# Supplementary note: an antibody Fv against an ANTAR domain-containing protein

## The target and its site

The target is an ANTAR domain-containing protein from Arthrobacter sp. Soil762, and the chain used here may be only one domain of it. ANTAR domains are RNA-binding modules found in bacterial regulatory proteins.

Target sequence: MQERAIREAALVNEQLQLALNTRVLIEQAKGVIAHTAGVDMDAAFNLLWNHARANSQSLHMTAGRIVGRSLTL

The site is mostly helical. It offers greasy and aromatic surface (L11, V12, L16, L18, A19, I26, F45, W49, L59), positive charge (R23, K30, R53), negative charge (E27, D42) and polar groups (Q15, N46, and S56 to S58 in a loop).

The binder is an antibody Fv, numbered sequentially along each chain.

Starting design: VH: EVQLLESGGGLVQPGGSLRLSCAVSGIDFSDYIINWVRQAPGKGLEWIGIILPSGDTDYATWAKGRFTISRDNSKNTVYLQMNSLRAEDTAVYYCARLIPWYVGLSGLDLWGQGTLVTVSS VL: DIQMTQSPSSVSASVGDRVTITCQSSPSISNVFLSWYQQKPGKAPKLLIYEASRLQSGVPSRFSGSGSGTDFTLTISSLQPEDFATYYCGGGYKNSNIVTFGGGTKVEIK

In silico complex, binder last:
Amino acid sequence: MQERAIREAALVNEQLQLALNTRVLIEQAKGVIAHTAGVDMDAAFNLLWNHARANSQSLHMTAGRIVGRSLTL
Amino acid sequence: EVQLLESGGGLVQPGGSLRLSCAVSGIDFSDYIINWVRQAPGKGLEWIGIILPSGDTDYATWAKGRFTISRDNSKNTVYLQMNSLRAEDTAVYYCARLIPWYVGLSGLDLWGQGTLVTVSS
Amino acid sequence: DIQMTQSPSSVSASVGDRVTITCQSSPSISNVFLSWYQQKPGKAPKLLIYEASRLQSGVPSRFSGSGSGTDFTLTISSLQPEDFATYYCGGGYKNSNIVTFGGGTKVEIK
């Protein structure tokens, strides 16, 4: 049935859009961390990464909290 | 498509040193988190260490001090420097990419073909 | 480092059988740090399941992962000829980038 193929294509498109939005959000969060913690972008990623793992929390959620300023590293 | 290719394996005497390379195809290499994993003949998988985009590394306790991971983002390459090699270091050595950080927090989703290191007199 | 105890070490099964493989972590770990791999002789491992239950792209839906805390399970609902291989779990822990693999489970034809 072609209905399954259409649903699968829609799911792939949603996943690609989520990946792009998450990448943008994480780059924004790195910029915020680099400013607030006084570090370069690589060190900012390490802080983001370490916090996400320590809290078993996705990078998307962690980055969102940083960009929204409810979390400061 | 992203591919990983290990090289530099071969026969080395005990006490010797060897540097393995992991060439990574792909425009996003600077974002990749790369792991080294080895497998002795007939044995299971053994994690060696990890290198983050920044160059920061972590190692299995047994590898620390003898093995060093580094990266050169301009050459899309990760290295494993192995020193003071012993017979028990004989294994196939794999490099593997951690699942992209925008997808998940763990899982090695791409592996190279492996390169054999034999430590023997 | 965490410990990952995988069982059984081997299983003999027929095509069509349901196969269950387990990993036990010490200490307890979050689901986000548990993954499953398939390895055929002479080949590199292949990721099957990440974050305990998420199916990797291109992996058949007969593979599934479950469990939490200390006990994790890989299930093959109906074993196929291409599924005879060795399976490994890999586990990590918060506050560390270290990964520990289970000892492996060889799935053999009966």

In the starting model, heavy-chain D31 pairs with target R23, while heavy-chain I33, L52 and W101 cover the aromatic surface. Heavy-chain S54 and D56 bond to N46. The light chain gathers around R53, A54 and S56. Structures and binding effects alike are computed by a structure prediction model; none is measured. Each trial is compared with the incumbent, the best design so far.

## Heavy-chain loops over R23, N46 and W49, and the first light-chain positions

Trial 1 is the heavy-chain replacement Y102W, in CDR-H3. The complex between the target and the Y102W variant is predicted to bind about as tightly as the incumbent, which stays. Y102 rests on A19 and T22; W102 covers T22 and R23 instead. Heavy-chain D28 gains a salt bridge with R23, but I33 loses F45. One large aromatic ring probably does much the same work here as the other.

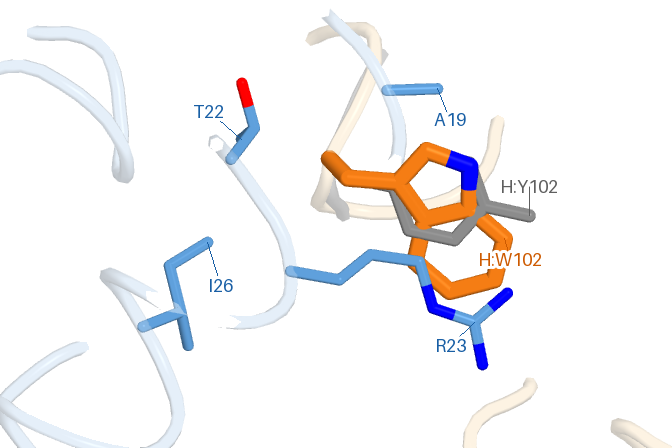
Close-up of heavy-chain Y102W near target A19, T22, R23 and I26, with the old side chain in gray, the new one in orange and target residues in blue. Here and below, any dashes link polar atoms that lie close in one sampled model; a bond that most other predictions lack is treated as absent in the text.

Trial 2 pairs heavy-chain L52V, in CDR-H2, with light-chain F33Q, in CDR-L1. What this pair does to binding, by prediction, is weaken it severely, and the incumbent stays. In the incumbent, L52 covers W49 and F33 lies against R53. The model finds no placement it trusts for the variant, so its contacts cannot be read. Both replacements give up greasy surface, a possible reason, though their shares cannot be separated.

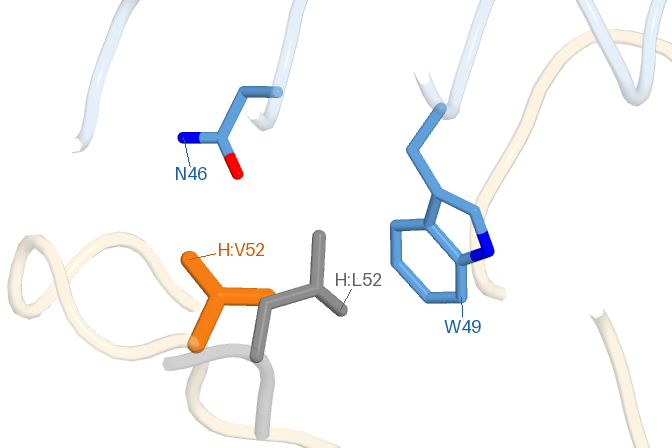
Close-up of heavy-chain L52V near target N46 and W49.

Trial 3 is the light-chain replacement Y93E, in CDR-L3. Predicted binding strength for the Y93E variant seems higher than for the incumbent, and Y93E is carried forward. Y93 has only marginal contact with R53, whereas E93 forms a hydrogen bond to R53 through its backbone. Heavy-chain I33 loses F45. A negative charge in the neighborhood of an arginine may help, although the modelled bond does not use the new side chain.

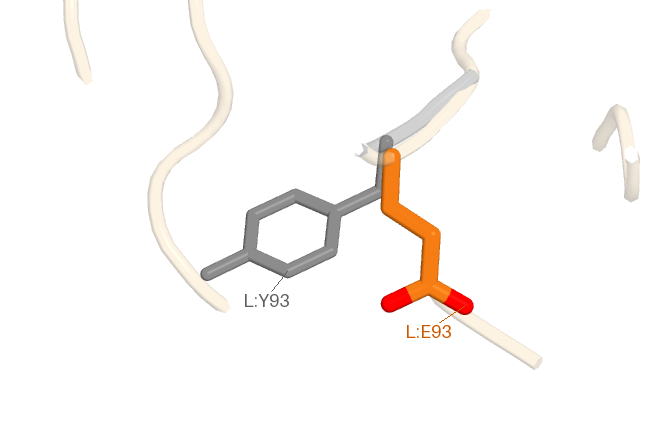
Close-up of light-chain Y93E, with no target residue close enough to be drawn.

Trial 4 combines heavy-chain D31T, in CDR-H1, with heavy-chain L52A, in CDR-H2. The complex between the target and this double variant is predicted to bind far less tightly than the incumbent, which stays. D31 had its salt bridge with R23, and L52 its packing on W49. The variant has no reliable modelled pose. Threonine carries no charge to offer R23 and alanine has little surface to offer W49, so either loss could contribute.

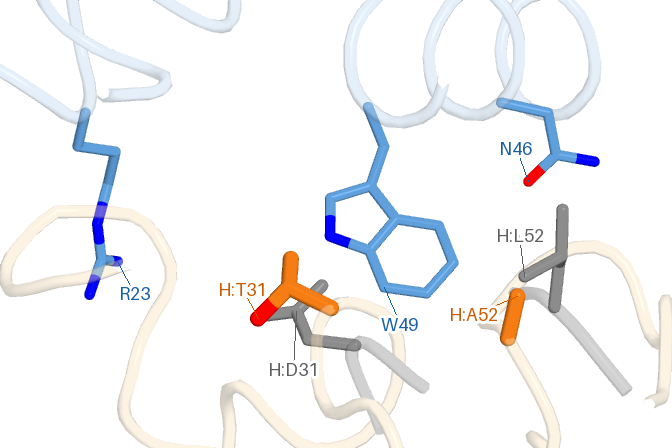
Close-up of heavy-chain L52A and D31T near target R23, N46 and W49.

Trial 5 brings together heavy-chain S54K and D56Q, both in CDR-H2. What the pair does to predicted binding is weaken it by a large margin, and the incumbent stays. S54 touches D42 and hydrogen-bonds to N46, as does D56. K54 gains a salt bridge with D42, but neither new residue keeps a bond to N46, and Q56 only grazes N46 and N50. The new charge pair seemingly does not repay those lost bonds.

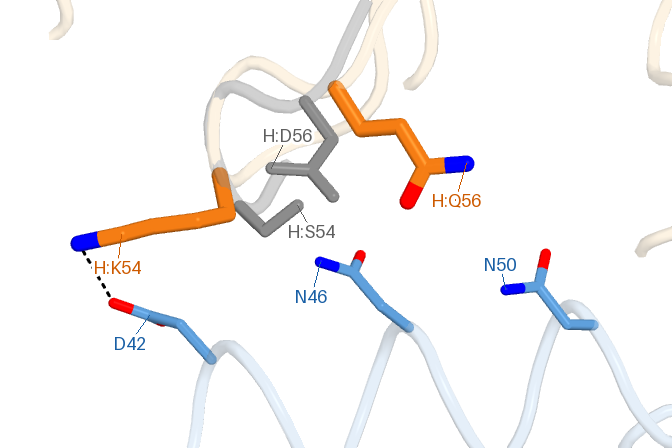
Close-up of heavy-chain S54K and D56Q near target D42, N46 and N50.

Trial 6 joins heavy-chain I33W, in CDR-H1, to heavy-chain W101F, in CDR-H3. Predicted binding strength for this double variant seems lower than for the incumbent, which stays. W33 reaches both F45 and W49, where I33 covers only W49. F101 keeps T22 and R23 but loses I26 and L59. The binder also shifts: P100 moves onto F45, W49 and L59, while L52, P53 and S54 lose packing. Phenylalanine's smaller surface may be part of the cost.

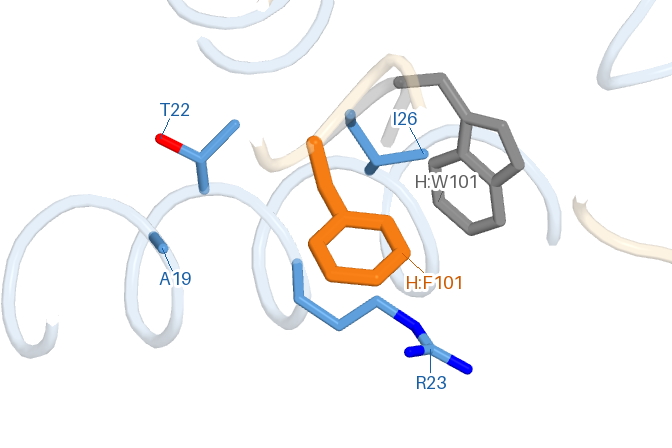
Close-up of heavy-chain W101F near target A19, T22, R23 and I26, with the old binder laid onto the new pose.

## Light-chain loops around R53 and S56

Trial 7 pairs light-chain S30D, in CDR-L1, with light-chain N97H, in CDR-L3. The complex between the target and this variant is predicted to bind far less tightly than the incumbent, which stays. S30 hydrogen-bonds to S56, and N97 to both W49 and R53. No dependable pose emerges for the variant. Each new side chain is larger than the one it replaces, which may disturb these polar contacts.

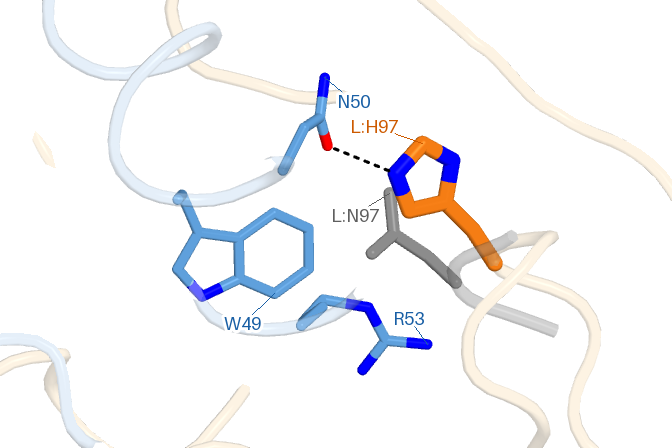
Close-up of light-chain N97H near target W49, N50 and R53.

Trial 8 combines light-chain F33L, in CDR-L1, with light-chain S96Y, in CDR-L3. What this pair does to predicted binding is weaken it greatly, leaving the incumbent in place. F33 packs against R53, and S96 bonds to R53 through its backbone. The variant's pose is too uncertain to interpret. Tyrosine's bulk may crowd a place where a small residue sits close to the target.

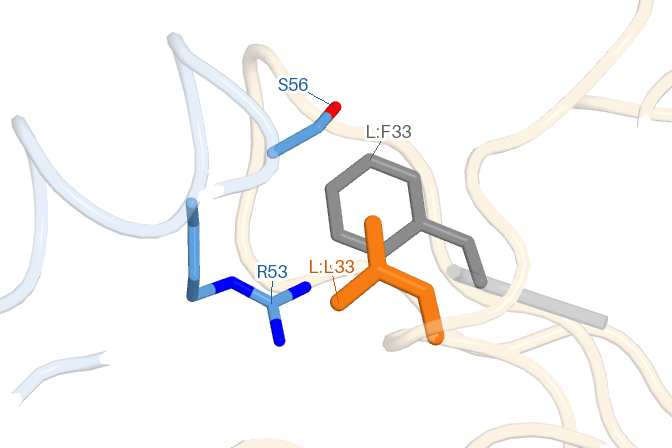
Close-up of light-chain F33L near target R53 and S56.

Trial 9 brings together light-chain K94L and N97W, both in CDR-L3. Predicted binding strength for this variant seems far lower than for the incumbent, which stays. K94 packs on A54, while N97 supplies hydrogen bonds to W49 and R53. Again the model commits to no clear arrangement. Tryptophan is much bulkier than asparagine and a poorer match for its polar role, a plausible part of the loss.

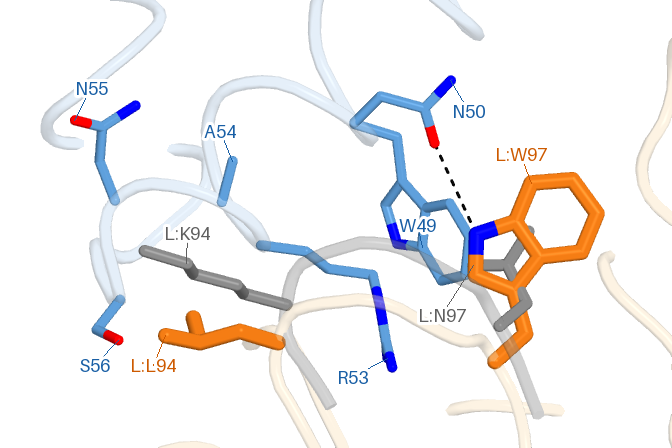
Close-up of light-chain N97W and K94L near target W49, N50, R53, A54, N55 and S56.

Trial 10 joins heavy-chain L52W, in CDR-H2, to light-chain V32H, in CDR-L1. The complex between the target and this variant is predicted to bind far less tightly than the incumbent, which stays. L52 covers W49, and V32 lies on S56. The variant's placement cannot be trusted, so no contact explains the drop. Tryptophan may simply be too large for leucine's place, but histidine could be equally to blame.

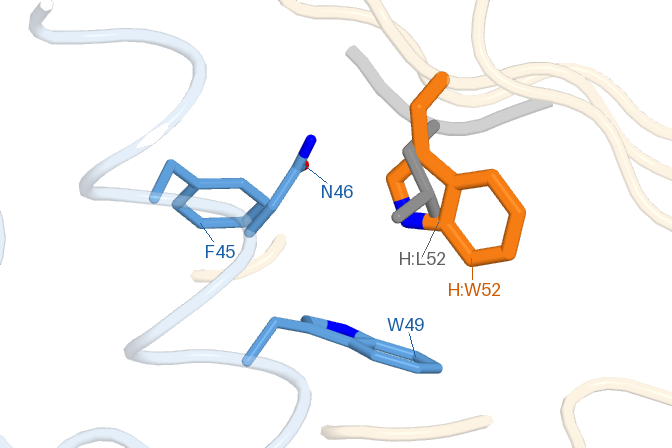
Close-up of heavy-chain L52W near target F45, N46 and W49.

## From the R53 turn to the acidic patch

Trial 11 pairs heavy-chain L105E, in CDR-H3, with light-chain F33L, in CDR-L1. What this pair does to predicted binding is weaken it, and the incumbent stays. L105 bonds to R53 through its backbone and rests on S56; E105 instead uses its side chain to bond to the backbone of L59. L33 still packs on R53. Light-chain S30 and V32 both lose S56, and these losses seemingly outweigh the new bond.

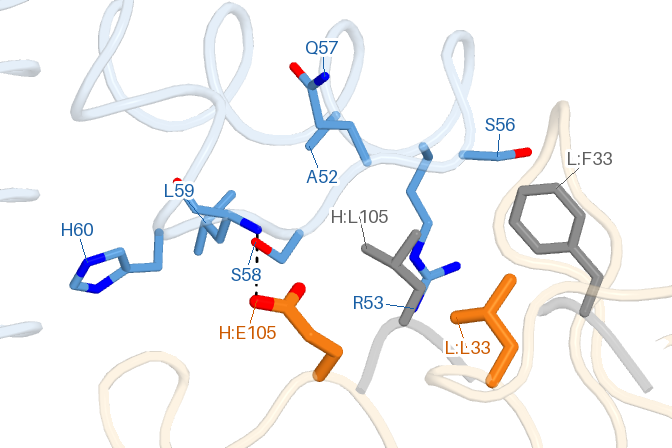
Close-up of heavy-chain L105E and light-chain F33L near target A52, R53, S56, Q57, S58, L59 and H60.

Trial 12 combines heavy-chain D31Q, in CDR-H1, with heavy-chain S54N, in CDR-H2. Predicted binding strength for this variant seems lower than for the incumbent, which stays. N54 keeps its contacts with D42 and N46 and adds a side-chain bond to the backbone of D42. Q31 has only a faint contact with R23 and E27, where D31 formed a salt bridge with R23. Losing that charge pair is the likelier cause.

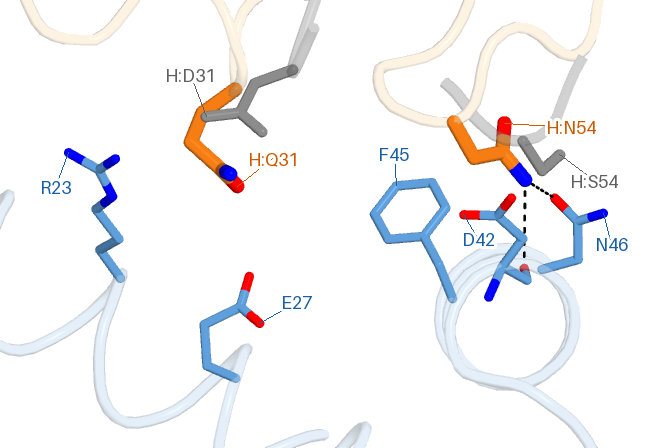
Close-up of heavy-chain S54N and D31Q near target R23, E27, D42, F45 and N46.

Trial 13 is the light-chain replacement V32I, in CDR-L1. The complex between the target and the V32I variant is predicted to bind about as tightly as the incumbent, which stays. Both side chains pack on S56. Heavy-chain L105 gains A52, while light-chain S30 loses its bond to S56. Valine and isoleucine are similar greasy residues, so a small difference is unsurprising.

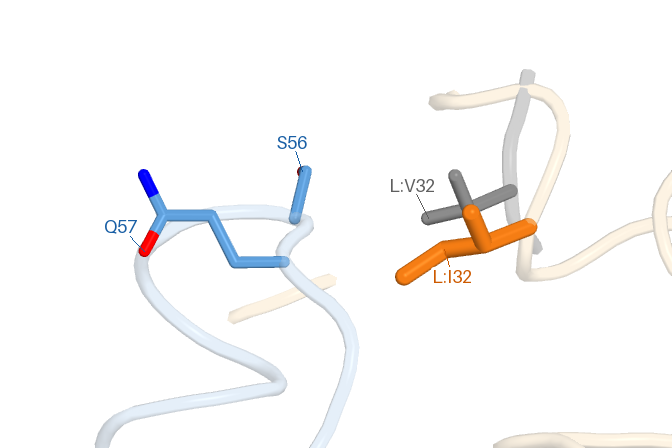
Close-up of light-chain V32I near target S56 and Q57.

## The CDR-H3 tip and CDR-L2

Trial 14 joins heavy-chain L105T, in CDR-H3, to light-chain S96T, in CDR-L3. What this pair does to predicted binding is strengthen it, and both replacements are carried forward. T105 packs on W49 and hydrogen-bonds to R53, while T96 keeps the backbone bond to R53 that S96 made. Heavy-chain V103 gains R53 and L59, though D56 loses N46 and Y102 loses A19 and T22. Threonine's small polar side chain may suit the arginine, but the two effects are not separated.

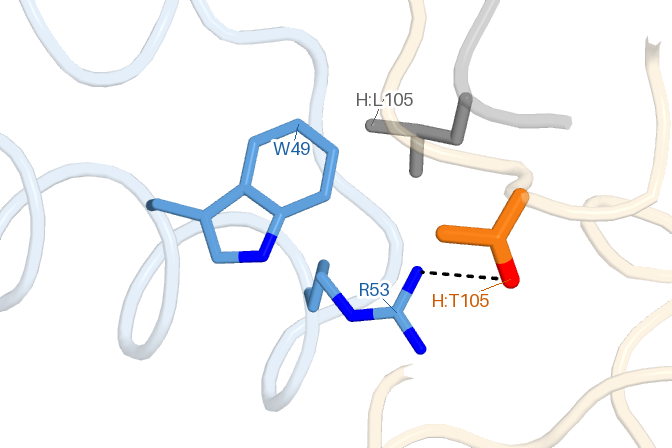
Close-up of heavy-chain L105T near target W49 and R53, with the old binder laid onto the new pose.

Trial 15 brings together heavy-chain V103G, in CDR-H3, and light-chain S57L, in CDR-L2. Predicted binding strength for this variant seems higher than for the incumbent, and both replacements are carried forward. G103 gives up V103's contacts with R53 and L59. L57, where serine had no lasting contact, now covers V12, Q15 and L16. The binder shifts: I33 regains F45 and D56 regains N46, but D31 loses R23. Leucine's greasy match to V12 and L16 probably helps.

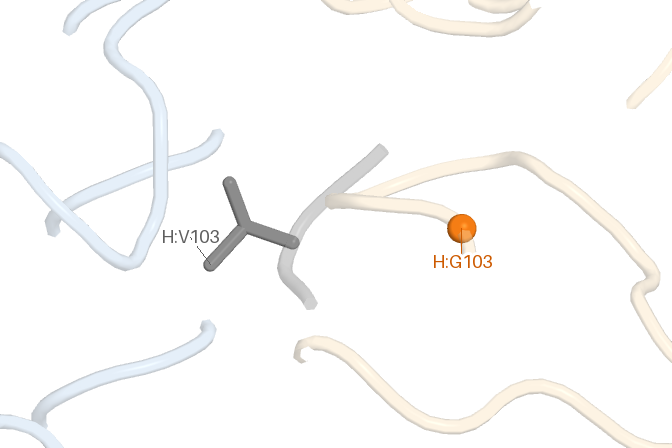
Close-up of heavy-chain V103G, with no target residue close enough to be drawn and the old binder laid onto the new pose.

Trial 16 pairs heavy-chain S106R, in CDR-H3, with light-chain R54Q, in CDR-L2. The complex between the target and this variant is predicted to bind far less tightly than the incumbent, which stays. S106 and R54 had only slight contact with R53 and L18, and their replacements have none that lasts. The pose moves, costing P100 its hold on I26 and L59 and T105 its backbone bond to R53. A second positive charge near R53 may be unwelcome.

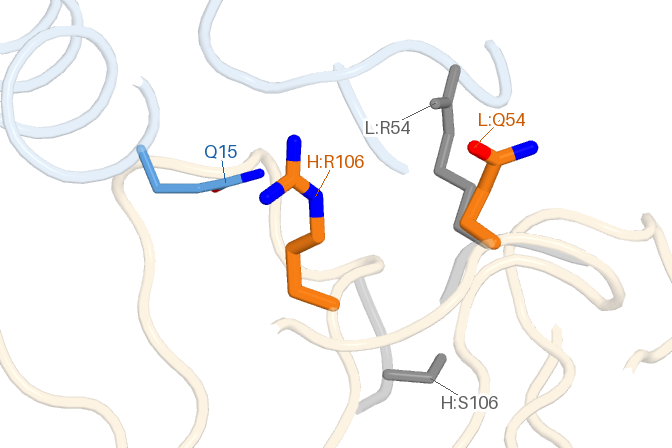
Close-up of heavy-chain S106R and light-chain R54Q near target Q15, with the old binder laid onto the new pose.

## The finished complex

The best design is the one from trial 15. It carries heavy-chain V103G and L105T with light-chain S57L, Y93E and S96T, and is predicted to bind far more strongly than the start.

Final design: VH: EVQLLESGGGLVQPGGSLRLSCAVSGIDFSDYIINWVRQAPGKGLEWIGIILPSGDTDYATWAKGRFTISRDNSKNTVYLQMNSLRAEDTAVYYCARLIPWYGGTSGLDLWGQGTLVTVSS VL: DIQMTQSPSSVSASVGDRVTITCQSSPSISNVFLSWYQQKPGKAPKLLIYEASRLQLGVPSRFSGSGSGTDFTLTISSLQPEDFATYYCGGGEKNTNIVTFGGGTKVEIK

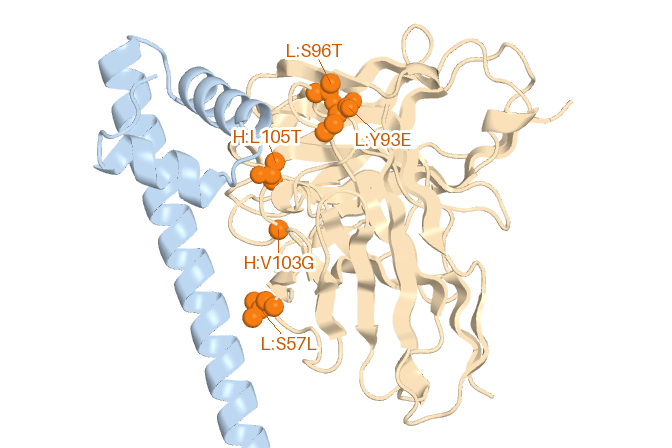
The whole final complex, with the target in pale blue, the binder in pale orange and the side chains that differ from the start as orange spheres.

## What this target wants from a binder

The predictions favor greasy cover over F45 and W49, from heavy-chain I33, L52 and P53. Leucine looks best at 52: valine, alanine and tryptophan all accompany large predicted losses, though always beside another replacement. Heavy-chain W101 covers A19, T22 and R23, and position 102 accepts either tyrosine or tryptophan.

R23 favors an acidic partner. In the final model heavy-chain D28 fills that role, while D31 sits uncomfortably near the like-charged E27. For N46, small polar S54 and acidic D56 work together; lysine at 54 gains D42 but comes with a weaker prediction.

Around R53, the predictions favor threonine at heavy-chain 105, a small residue at light-chain 96 and asparagine at light-chain 97. Glutamate at light-chain 93 is the clearest single gain, since it was tried alone. Phenylalanine at light-chain 33 remains the safer choice, and a small greasy residue suits 32. Leucine at light-chain 57 adds cover over V12 and L16.

What to avoid is bulk at light-chain 96 and 97, loss of the acid facing R23 without a substitute, and probably extra positive charge near R53. Most of these warnings come from paired replacements, so they remain tentative.